# Reading a Nanobody Interface on a Bacillales MqsR-Family Toxin

Target, a type II toxin-antitoxin system MqsR family toxin from Bacillales: MSLSLQQQLLEFVKKDQVKKFLDRLRKLDVTFTFDREDESRNRDTMTKLGLMETKEVYDIIRILEYTDYSSGPEENTSPYAPKFFKDGEVWKFGKVVKGLVELEVYIKVCFKEHKGKGYTACISFHEPHSKINYPLK

Starting binder, a nanobody numbered sequentially along its chain: QVQLQESGGGLVQAGGSLRLSCVASGRISSTSIMVWFRQAPGKERKFVAAIFPGGSTFAESVKGRFTISRDNAKNTVHLQMNSLKPEDTAVYYCHSHDNSTGDDYWGKGTQVTVSS

A model of the two together, with the target as the first chain:
């Protein structure tokens, strides 16, 4: 099997995985909890965009498309992750968000299923420090 | 370095069932994608099924007949093959892809032969 064929098959599987994850965020009783761990950076980005409440950030996360995918899922190893999410998974996305200005935003979420319910914490919602890669775009 | 070993192949009559297992020699990340491929004689290796956190994906030719499951505690993935057809005859390969490291691991394959 050629490397190109293997890469194409892995992209197909990753695309399906990302679509299913995003469907769960939209369709399950998912409770969003905005994590204040990286608060100043997240707040600066929210201010530039004119987003007043964390609900507006969560609404943006709910409309992510598979083409916004950057990396993951990865096991959560962050020392800054909320305790509840230590055994969860980490997903990274990028999205051009239109508010008072238009910004490319780096988005990092923790996700965990607990007792049949999905939970998420947004750790990062800020302008990127380095180029965001979009392997499914 | 992780090594994958498939088992459970053999000869079965059409309409029968087989259960393939893939055991890893070490810990596989719970976020890894585990994939089954198959290769018929003289043909290219083809996707059969994958399992990952939150779901599974199947090739159209096996949907409804095959199921896939994973036991992270035992580092094992299973492929349950029901309603087998002669067209399912192939060597079946287990593959692991680690999202964090990009590492790929392959098993050596197990032969499945479905007689008419």
């Amino acid at each position: 099997m050629s490397l190109s064929l293997q890469q194409q098959l892995l992209e197909f599987v990753k695309k399906d995985q990302v679509k299913k994850f995003l469907d769960r965020l939209r369709k399950l009783d998912v409770t969003f909890t905005f994590d204040r761990e990286d608060e100043s950076r997240n707040r600066d980005t929210m201010t530039k965009l004119g987003l007043m409440e964390t609900k507006e950030v969560y609404d943006i996360i709910r409309i992510l498309e598979y083409t916004d995918y950057s990396s993951g899922p990865e096991e959560n190893t962050s020392p800054y992750a909320p305790k509840f999410f230590k055994d969860g998974e980490v997903w990274k996305f990028g999205k051009v968000v239109k508010g008072l200005v238009e910004l490319e935003v780096y988005i990092k979420v923790c996700f965990k299923e607990h007792k049949g319910k999905g939970y998420t914490a947004c750790i990062s919602f800020h302008e990127p420090h380095s180029k965001i890669n979009y392997p499914l775009k | 370095q992780v090594q994958l070993q498939e088992s459970g192949g053999g000869l079965v009559q059409a309409g029968g069932s087989l259960r393939l297992s893939c055991v890893a020699s070490g810990r596989i990340s719970s976020t890894s994608i585990m994939v089954w491929f198959r290769q018929a004689p003289g043909k290219e290796r083809k996707f059969v099924a994958a399992i990952f956190p939150g779901g599974s994906t199947f090739a159209e030719s096996v949907k409804g007949r095959f199921t896939i499951s994973r036991d992270n505690a035992k580092n094992t993935v299973h492929l349950q093959m029901n309603s087998l057809k002669p067209e399912d005859t192939a060597v079946y390969y287990c593959h692991s892809h680690d999202n964090s490291t990009g590492d790929d691991y392959w098993g050596k394959g197990t032969q499945v032969t479905v007689s008419s």

Every structure and every binding effect described here is the output of a prediction model; none was measured in a laboratory.

## T57E

Problem: T57 sits in CDR2 of the binder. Describe the predicted binding consequence of the T57E replacement in the starting design, our first reference.

Solution: Decline, and a large one by prediction. In the reference, T57 lies against the target's F12 and D16 and hydrogen-bonds to D16. With E57, the model finds no placement it can trust, so there are no new contacts to read. The likely reason is charge: glutamate brings a negative group to a spot beside the target's own negative D16. The reference stays as it was.

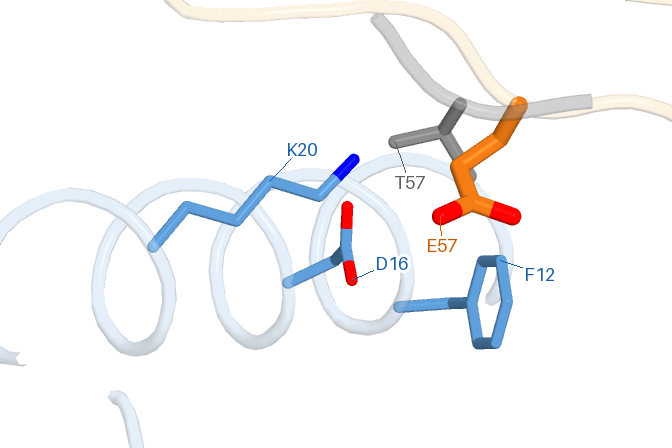
Close-up of T57E, with the old side chain in gray, the new one in orange and the target's F12, D16 and K20 in blue. Each close-up shows one of several predicted models, with close polar atoms joined by dashes; the text goes by what most predictions agree on, which may be fewer bonds.

## D104S

Problem: D104 sits in CDR3. I only have budget for variants predicted to improve binding. Does D104S qualify?

Solution: It qualifies; predicted binding goes up. D104 made only light contact with the target's Q6 and L10, and S104 has no steady contact at all. The visible changes are in the binder's framework: F37 moves from the target's M1 to L5, the backbones of R45 and F47 each gain a hydrogen bond to Q8, while R45 loses M1 and F47 loses L9. Perhaps the aspartate's charge was a cost, since it had no partner on the target. S104 is carried forward in the new reference.

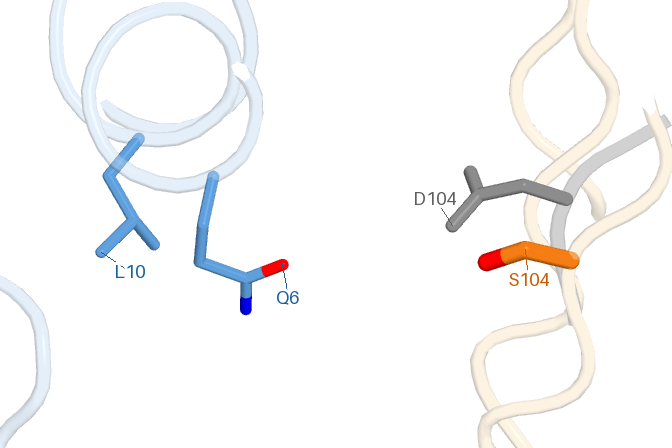
Close-up of D104S beside the target's Q6 and L10.

## T57S

Problem: Suppose T57S were present in CDR2 of the new reference. Would this binder be predicted to become a poorer binder of the target?

Solution: No, about as good as before, according to the model. T57 rests against the target's V13 and D16; S57 gives up the V13 contact but hydrogen-bonds to D16. Serine is small, uncharged and has a hydroxyl like threonine's, which may be why the swap is tolerated. With no predicted gain, the reference keeps T57.

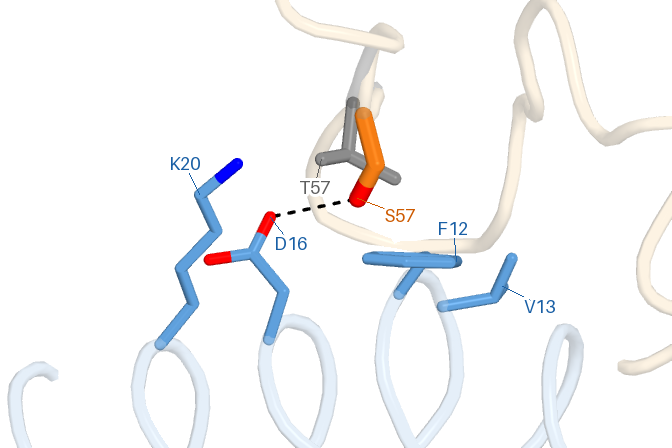
Close-up of T57S with the target's F12, V13, D16 and K20.

## F52D and S100I

Problem: This design makes two replacements, F52D in CDR2 and S100I in CDR3. Is it worth pursuing for predicted binding?

Solution: No, it is predicted to bind far worse. In the reference, F52 lies across the target's V13, Q17 and K20, while S100 touches E74. The model cannot place the double variant with confidence. A plausible reason is that aspartate swaps a large aromatic surface for a small charged group where V13 offers a greasy one. The two replacements came together, however, so neither can be blamed alone. The reference is unchanged.

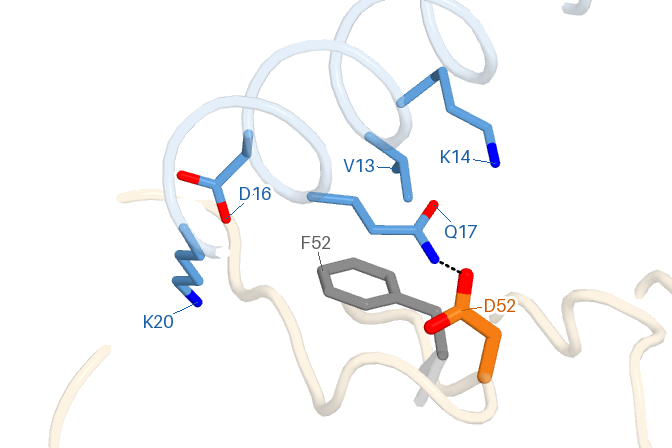
Close-up of F52D with the target's V13, K14, D16, Q17 and K20.

## A50E

Problem: A50 is a small CDR2 residue. In terms of predicted binding, is A50E an improvement or a regression over the reference?

Solution: A regression, and a large one in the model's estimate. A50 nestles against the target's V13. Once glutamate takes its place, the predicted complex is too uncertain to interpret. Glutamate is both longer and charged, and either property could sit badly against a hydrophobic valine. A50 stays in the reference.

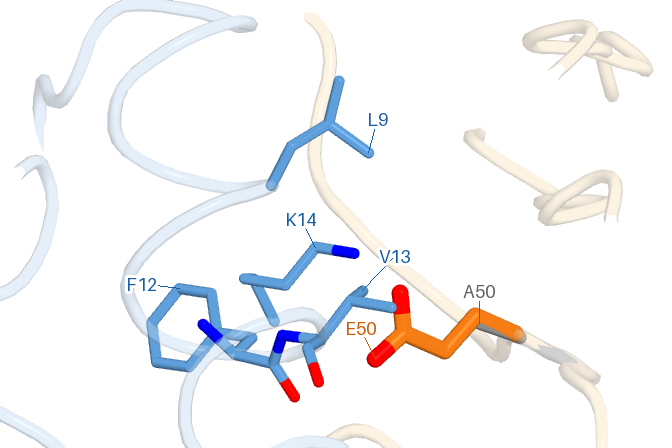
Close-up of A50E, laid onto the earlier design's pose, with the target's L9, F12, V13 and K14.

## F52G and S100R

Problem: Here F52G in CDR2 is paired with S100R in CDR3. Describe the predicted binding consequence.

Solution: Decline, again predicted to be large. The reference has F52 against the target's V13, Q17 and K20, and S100 against E74. No reliable arrangement emerges for the variant. Glycine has no side chain, so the contact surface F52 supplied is gone; that probably matters. Arginine's positive charge might have been expected to suit E74, but the pair was tested as a unit and its effects cannot be separated. The reference stands.

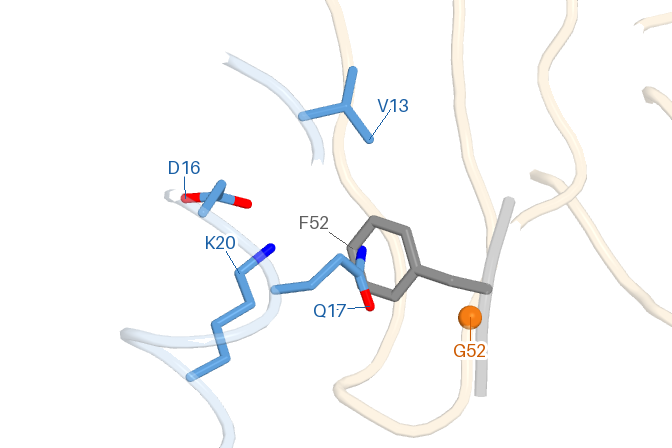
Close-up of F52G with the target's V13, D16, Q17 and K20.

## A50L and S56D

Problem: This design combines two CDR2 replacements, A50L and S56D. I only have budget for variants predicted to improve binding. Does it qualify?

Solution: It doesn't; predicted binding goes down sharply. A50 touches the target's V13, and the backbone of S56 hydrogen-bonds to K20. The model offers no dependable pose for the variant. Leucine is greasy, like V13, so polarity is not an obvious problem at position 50; its extra bulk is a possible one. The contribution of S56D remains unknown, and the reference keeps both original residues.

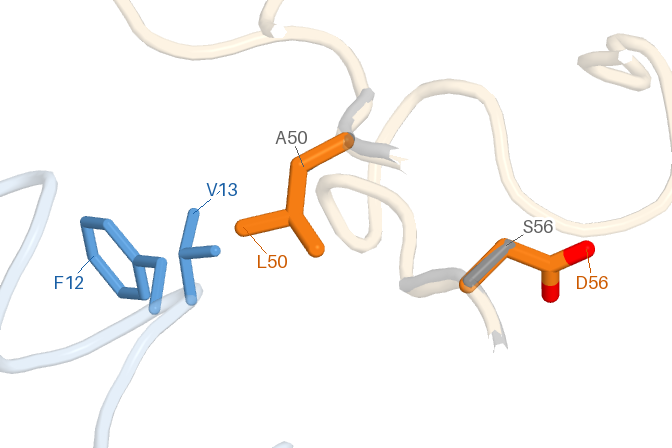
Close-up of A50L and S56D, laid onto the earlier design's pose, with the target's F12 and V13.

## I33L and N99F

Problem: Suppose I33L in CDR1 and N99F in CDR3 were both present. Would this binder be predicted to become a poorer binder of the target?

Solution: Yes, a much poorer one by prediction. I33 rests against the target's V13. N99 does more: it hydrogen-bonds to K14 and to the backbone of P73, and touches G72 and P73. For the variant, the predicted interface is too unsure to describe. Phenylalanine's side chain cannot form the hydrogen bonds asparagine's does, which is a likely cost, though I33L was present too and is not cleared. Neither replacement is kept.

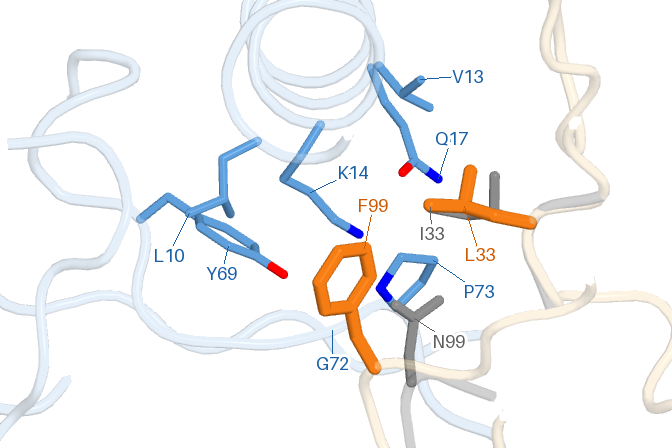
Close-up of N99F and I33L, laid onto the earlier design's pose, with the target's L10, V13, K14, Q17, Y69, G72 and P73.

## F52Y and S100K

Problem: F52Y in CDR2 now comes with S100K in CDR3. Is this variant worth pursuing for predicted binding?

Solution: No, it is predicted to bind far worse, even though the model does place it. Y52 still lies against the target's V13 and Q17 and adds hydrogen bonds to D16 and K20; K100 still touches E74. Local contacts therefore don't explain the drop. Elsewhere, T57 gains a hydrogen bond to D16, H97 reaches L10 and W106 reaches Q6, but F37 loses L5 and the backbones of R45 and F47 lose their hydrogen bonds to Q8. Those framework losses may be part of the story. The reference stays put.

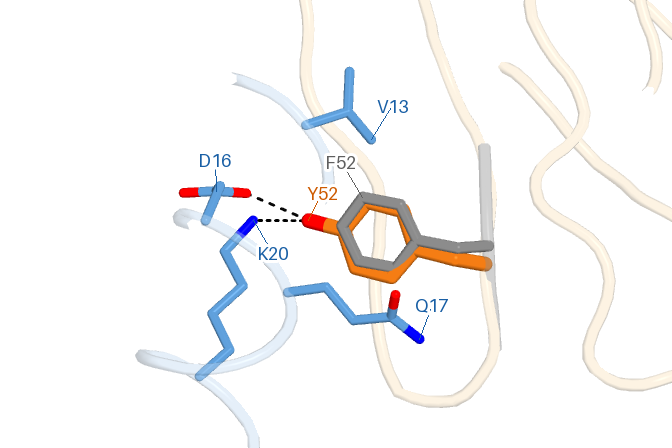
Close-up of F52Y with the target's V13, D16, Q17 and K20.

## P53V and S104H

Problem: This design joins P53V in CDR2 to S104H in CDR3. In terms of predicted binding, is it an improvement or a regression over the reference?

Solution: An improvement, by the model's reckoning. The contacts explain little of it. P53 grazes the target's Q17 and E89, and V53 does the same. S104 had no steady contact; H104 lightly touches L9. Away from both sites, the framework's E44 gains a hydrogen bond to S4. Which replacement helps, or whether both do, is not resolved. V53 and H104 are carried forward together.

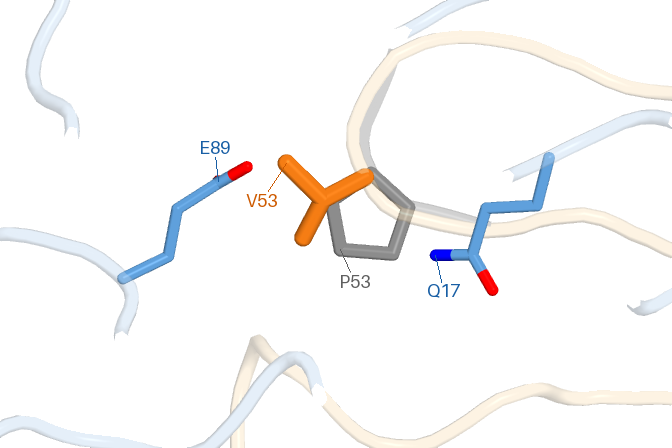
Close-up of P53V with the target's Q17 and E89.

## S29R

Problem: S29 sits in CDR1. Describe the predicted binding consequence of S29R.

Solution: None, or close to it, in the prediction. S29 hydrogen-bonds to the target's E75, and R29 replaces that with a salt bridge to the same residue. F37 also reaches Q8, while E44 trades its hydrogen bond to S4 for one to S2. Opposite charges suit each other here, but apparently serine already serves E75 about as well. The reference keeps S29.

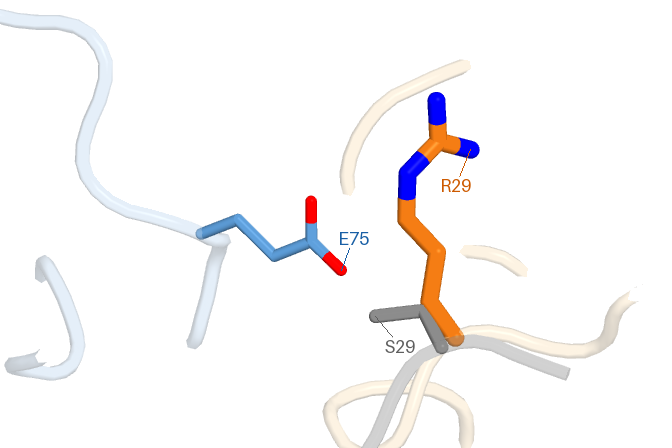
Close-up of S29R with the target's E75.

## H104D

Problem: H104D puts an aspartate back at this CDR3 position. I only have budget for variants predicted to improve binding. Does it qualify?

Solution: It doesn't; predicted binding goes down. H104 lightly touches the target's L9, and D104 just as lightly touches L10. Around it, V35 loses L9, F37 loses L5 and E44 loses its hydrogen bond to S4. In exchange, I33 reaches K14, F47 reaches L9 and the backbone of V53 hydrogen-bonds to Q17. An unpaired negative charge is again a reasonable suspect, since both serine and histidine are predicted to do better here. H104 remains.

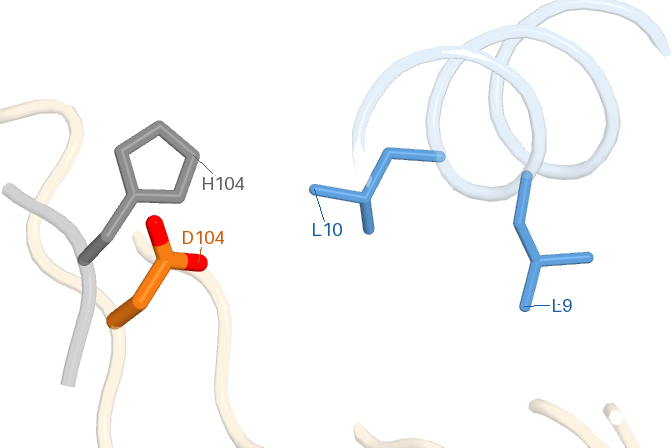
Close-up of H104D with the target's L9 and L10.

## T57E with V53 and H104 in place

Problem: Suppose T57E were present in CDR2 of the current reference. Would this binder be predicted to become a poorer binder of the target?

Solution: Yes, a poorer one, the model suggests. T57 rests against the target's D16. This time E57 can be placed: it still lies against D16, forms a salt bridge with K20, and F52 also comes to touch D16. The salt bridge looks attractive, yet it apparently doesn't make up for setting one negative charge beside another. T57 stays.

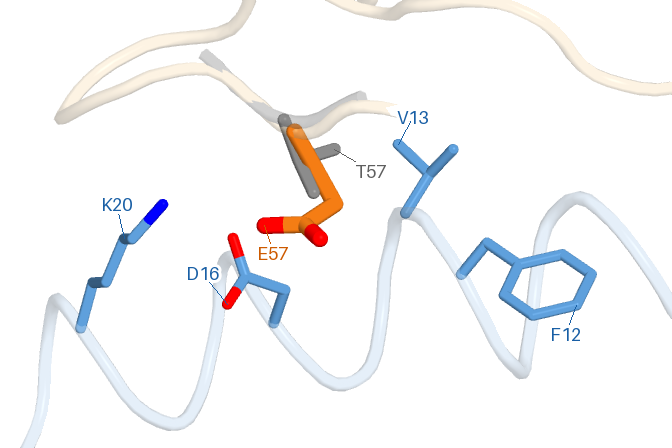
Close-up of T57E in the current reference, with the target's F12, V13, D16 and K20.

## T31Y and A50V

Problem: T31Y in CDR1 is combined with A50V in CDR2. Is this variant worth pursuing for predicted binding?

Solution: No, it is predicted to bind worse. Y31 keeps T31's contacts with the target's P73, E74 and E75 and adds E89, while V50 still touches V13. The whole binder shifts, however. I33 reaches L10, F47 reaches L9 and the backbone of V53 hydrogen-bonds to Q17, but S29 loses E75, E44 loses S4 and R45 loses L5. Added bulk may have forced the shift, though the pair doesn't reveal which residue is responsible. The reference holds.

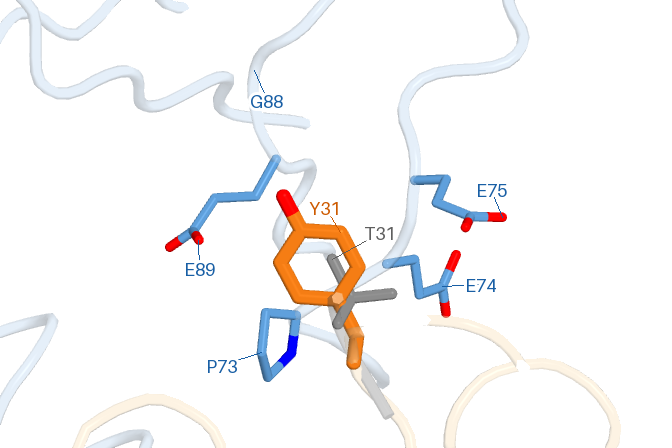
Close-up of T31Y with the target's P73, E74, E75, G88 and E89.

## T57W and H95W

Problem: This design places two tryptophans, T57W in CDR2 and H95W in CDR3. In terms of predicted binding, is it an improvement or a regression over the reference?

Solution: A regression, as modelled. W57 spreads over the target's F12, V13 and D16, where T57 touched only D16. W95 contacts Q6 and L10 in place of H95's L9. The binder shifts: S30 gains a hydrogen bond to E75, F37 swaps L9 for Q6 and F47 reaches L9, while E44 loses S4 and R45 loses L5. More local contact evidently isn't enough. Two bulky side chains may disturb the fit, but their shares can't be told apart. Neither is kept.

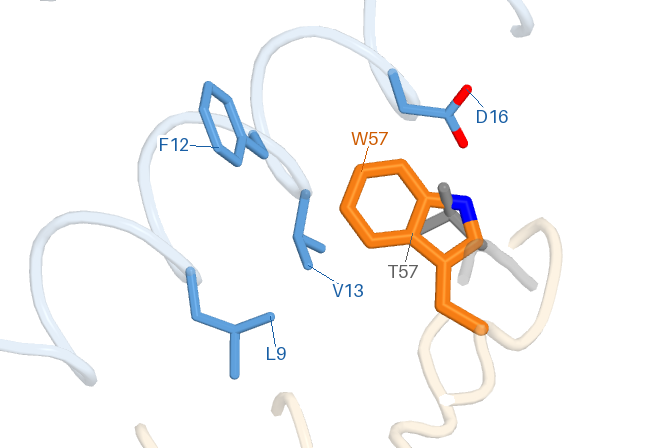
Close-up of T57W with the target's L9, F12, V13 and D16.

## H95Y

Problem: H95Y is tried alone in CDR3. Describe its predicted binding consequence.

Solution: None to speak of, in the model's view. H95 lies against the target's L9, and so does Y95. The only other change is that E44 hydrogen-bonds to S2 instead of S4. Both side chains are aromatic rings able to rest on a leucine, which probably explains the tie. The reference keeps H95.

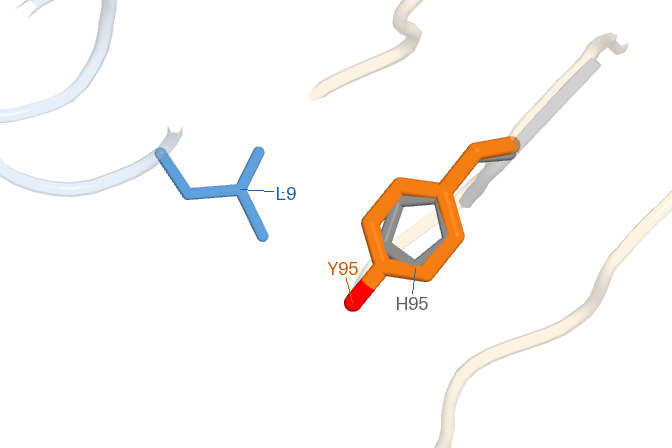
Close-up of H95Y with the target's L9.

## The resulting design

The last reference is the best design overall. It differs from the start by P53V and D104H, and is predicted to bind far better, with moderate confidence in its interface.

Final binder: QVQLQESGGGLVQAGGSLRLSCVASGRISSTSIMVWFRQAPGKERKFVAAIFVGGSTFAESVKGRFTISRDNAKNTVHLQMNSLKPEDTAVYYCHSHDNSTGDHYWGKGTQVTVSS

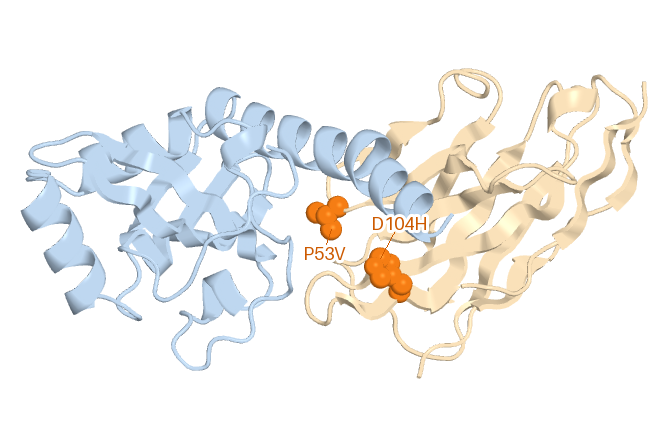
The whole final complex, with the target in pale blue, the binder in pale orange and the side chains that differ from the start as orange spheres.

## What this target wants from a binder

The predictions favor a binder that covers the target's helical surface, from S4 to K20, and also reaches its G72 to E75 loop.

At the center is V13, touched by the binder's I33, F47, A50 and F52. Position 50 favors a small, uncharged side chain: glutamate is predicted to hurt on its own, and leucine and valine fare poorly in designs that carried a second replacement. Position 52 favors phenylalanine. Aspartate, glycine and even tyrosine accompany large predicted losses, though always alongside a change at S100.

Position 57, beside D16, favors a small hydroxyl side chain, threonine or serine. Avoid glutamate there, whose salt bridge to K20 doesn't rescue it; tryptophan also looks unpromising, with the caveat that it was tested only with H95W. Position 95 accepts histidine or tyrosine against L9.

On the loop, S29 meets E75, and arginine does equally well in the model. N99 offers hydrogen bonds to K14 and P73, so a polar side chain is the sensible default, although its only test also changed I33.

Position 104 shows that a residue with little contact can still matter: aspartate is predicted to be worse than serine or histidine. The gain from histidine over serine arrived with P53V, so its source stays open. Finally, the framework contacts with L5 and Q8 deserve protection, because a replacement that improves its own contacts can still accompany a weaker predicted interface.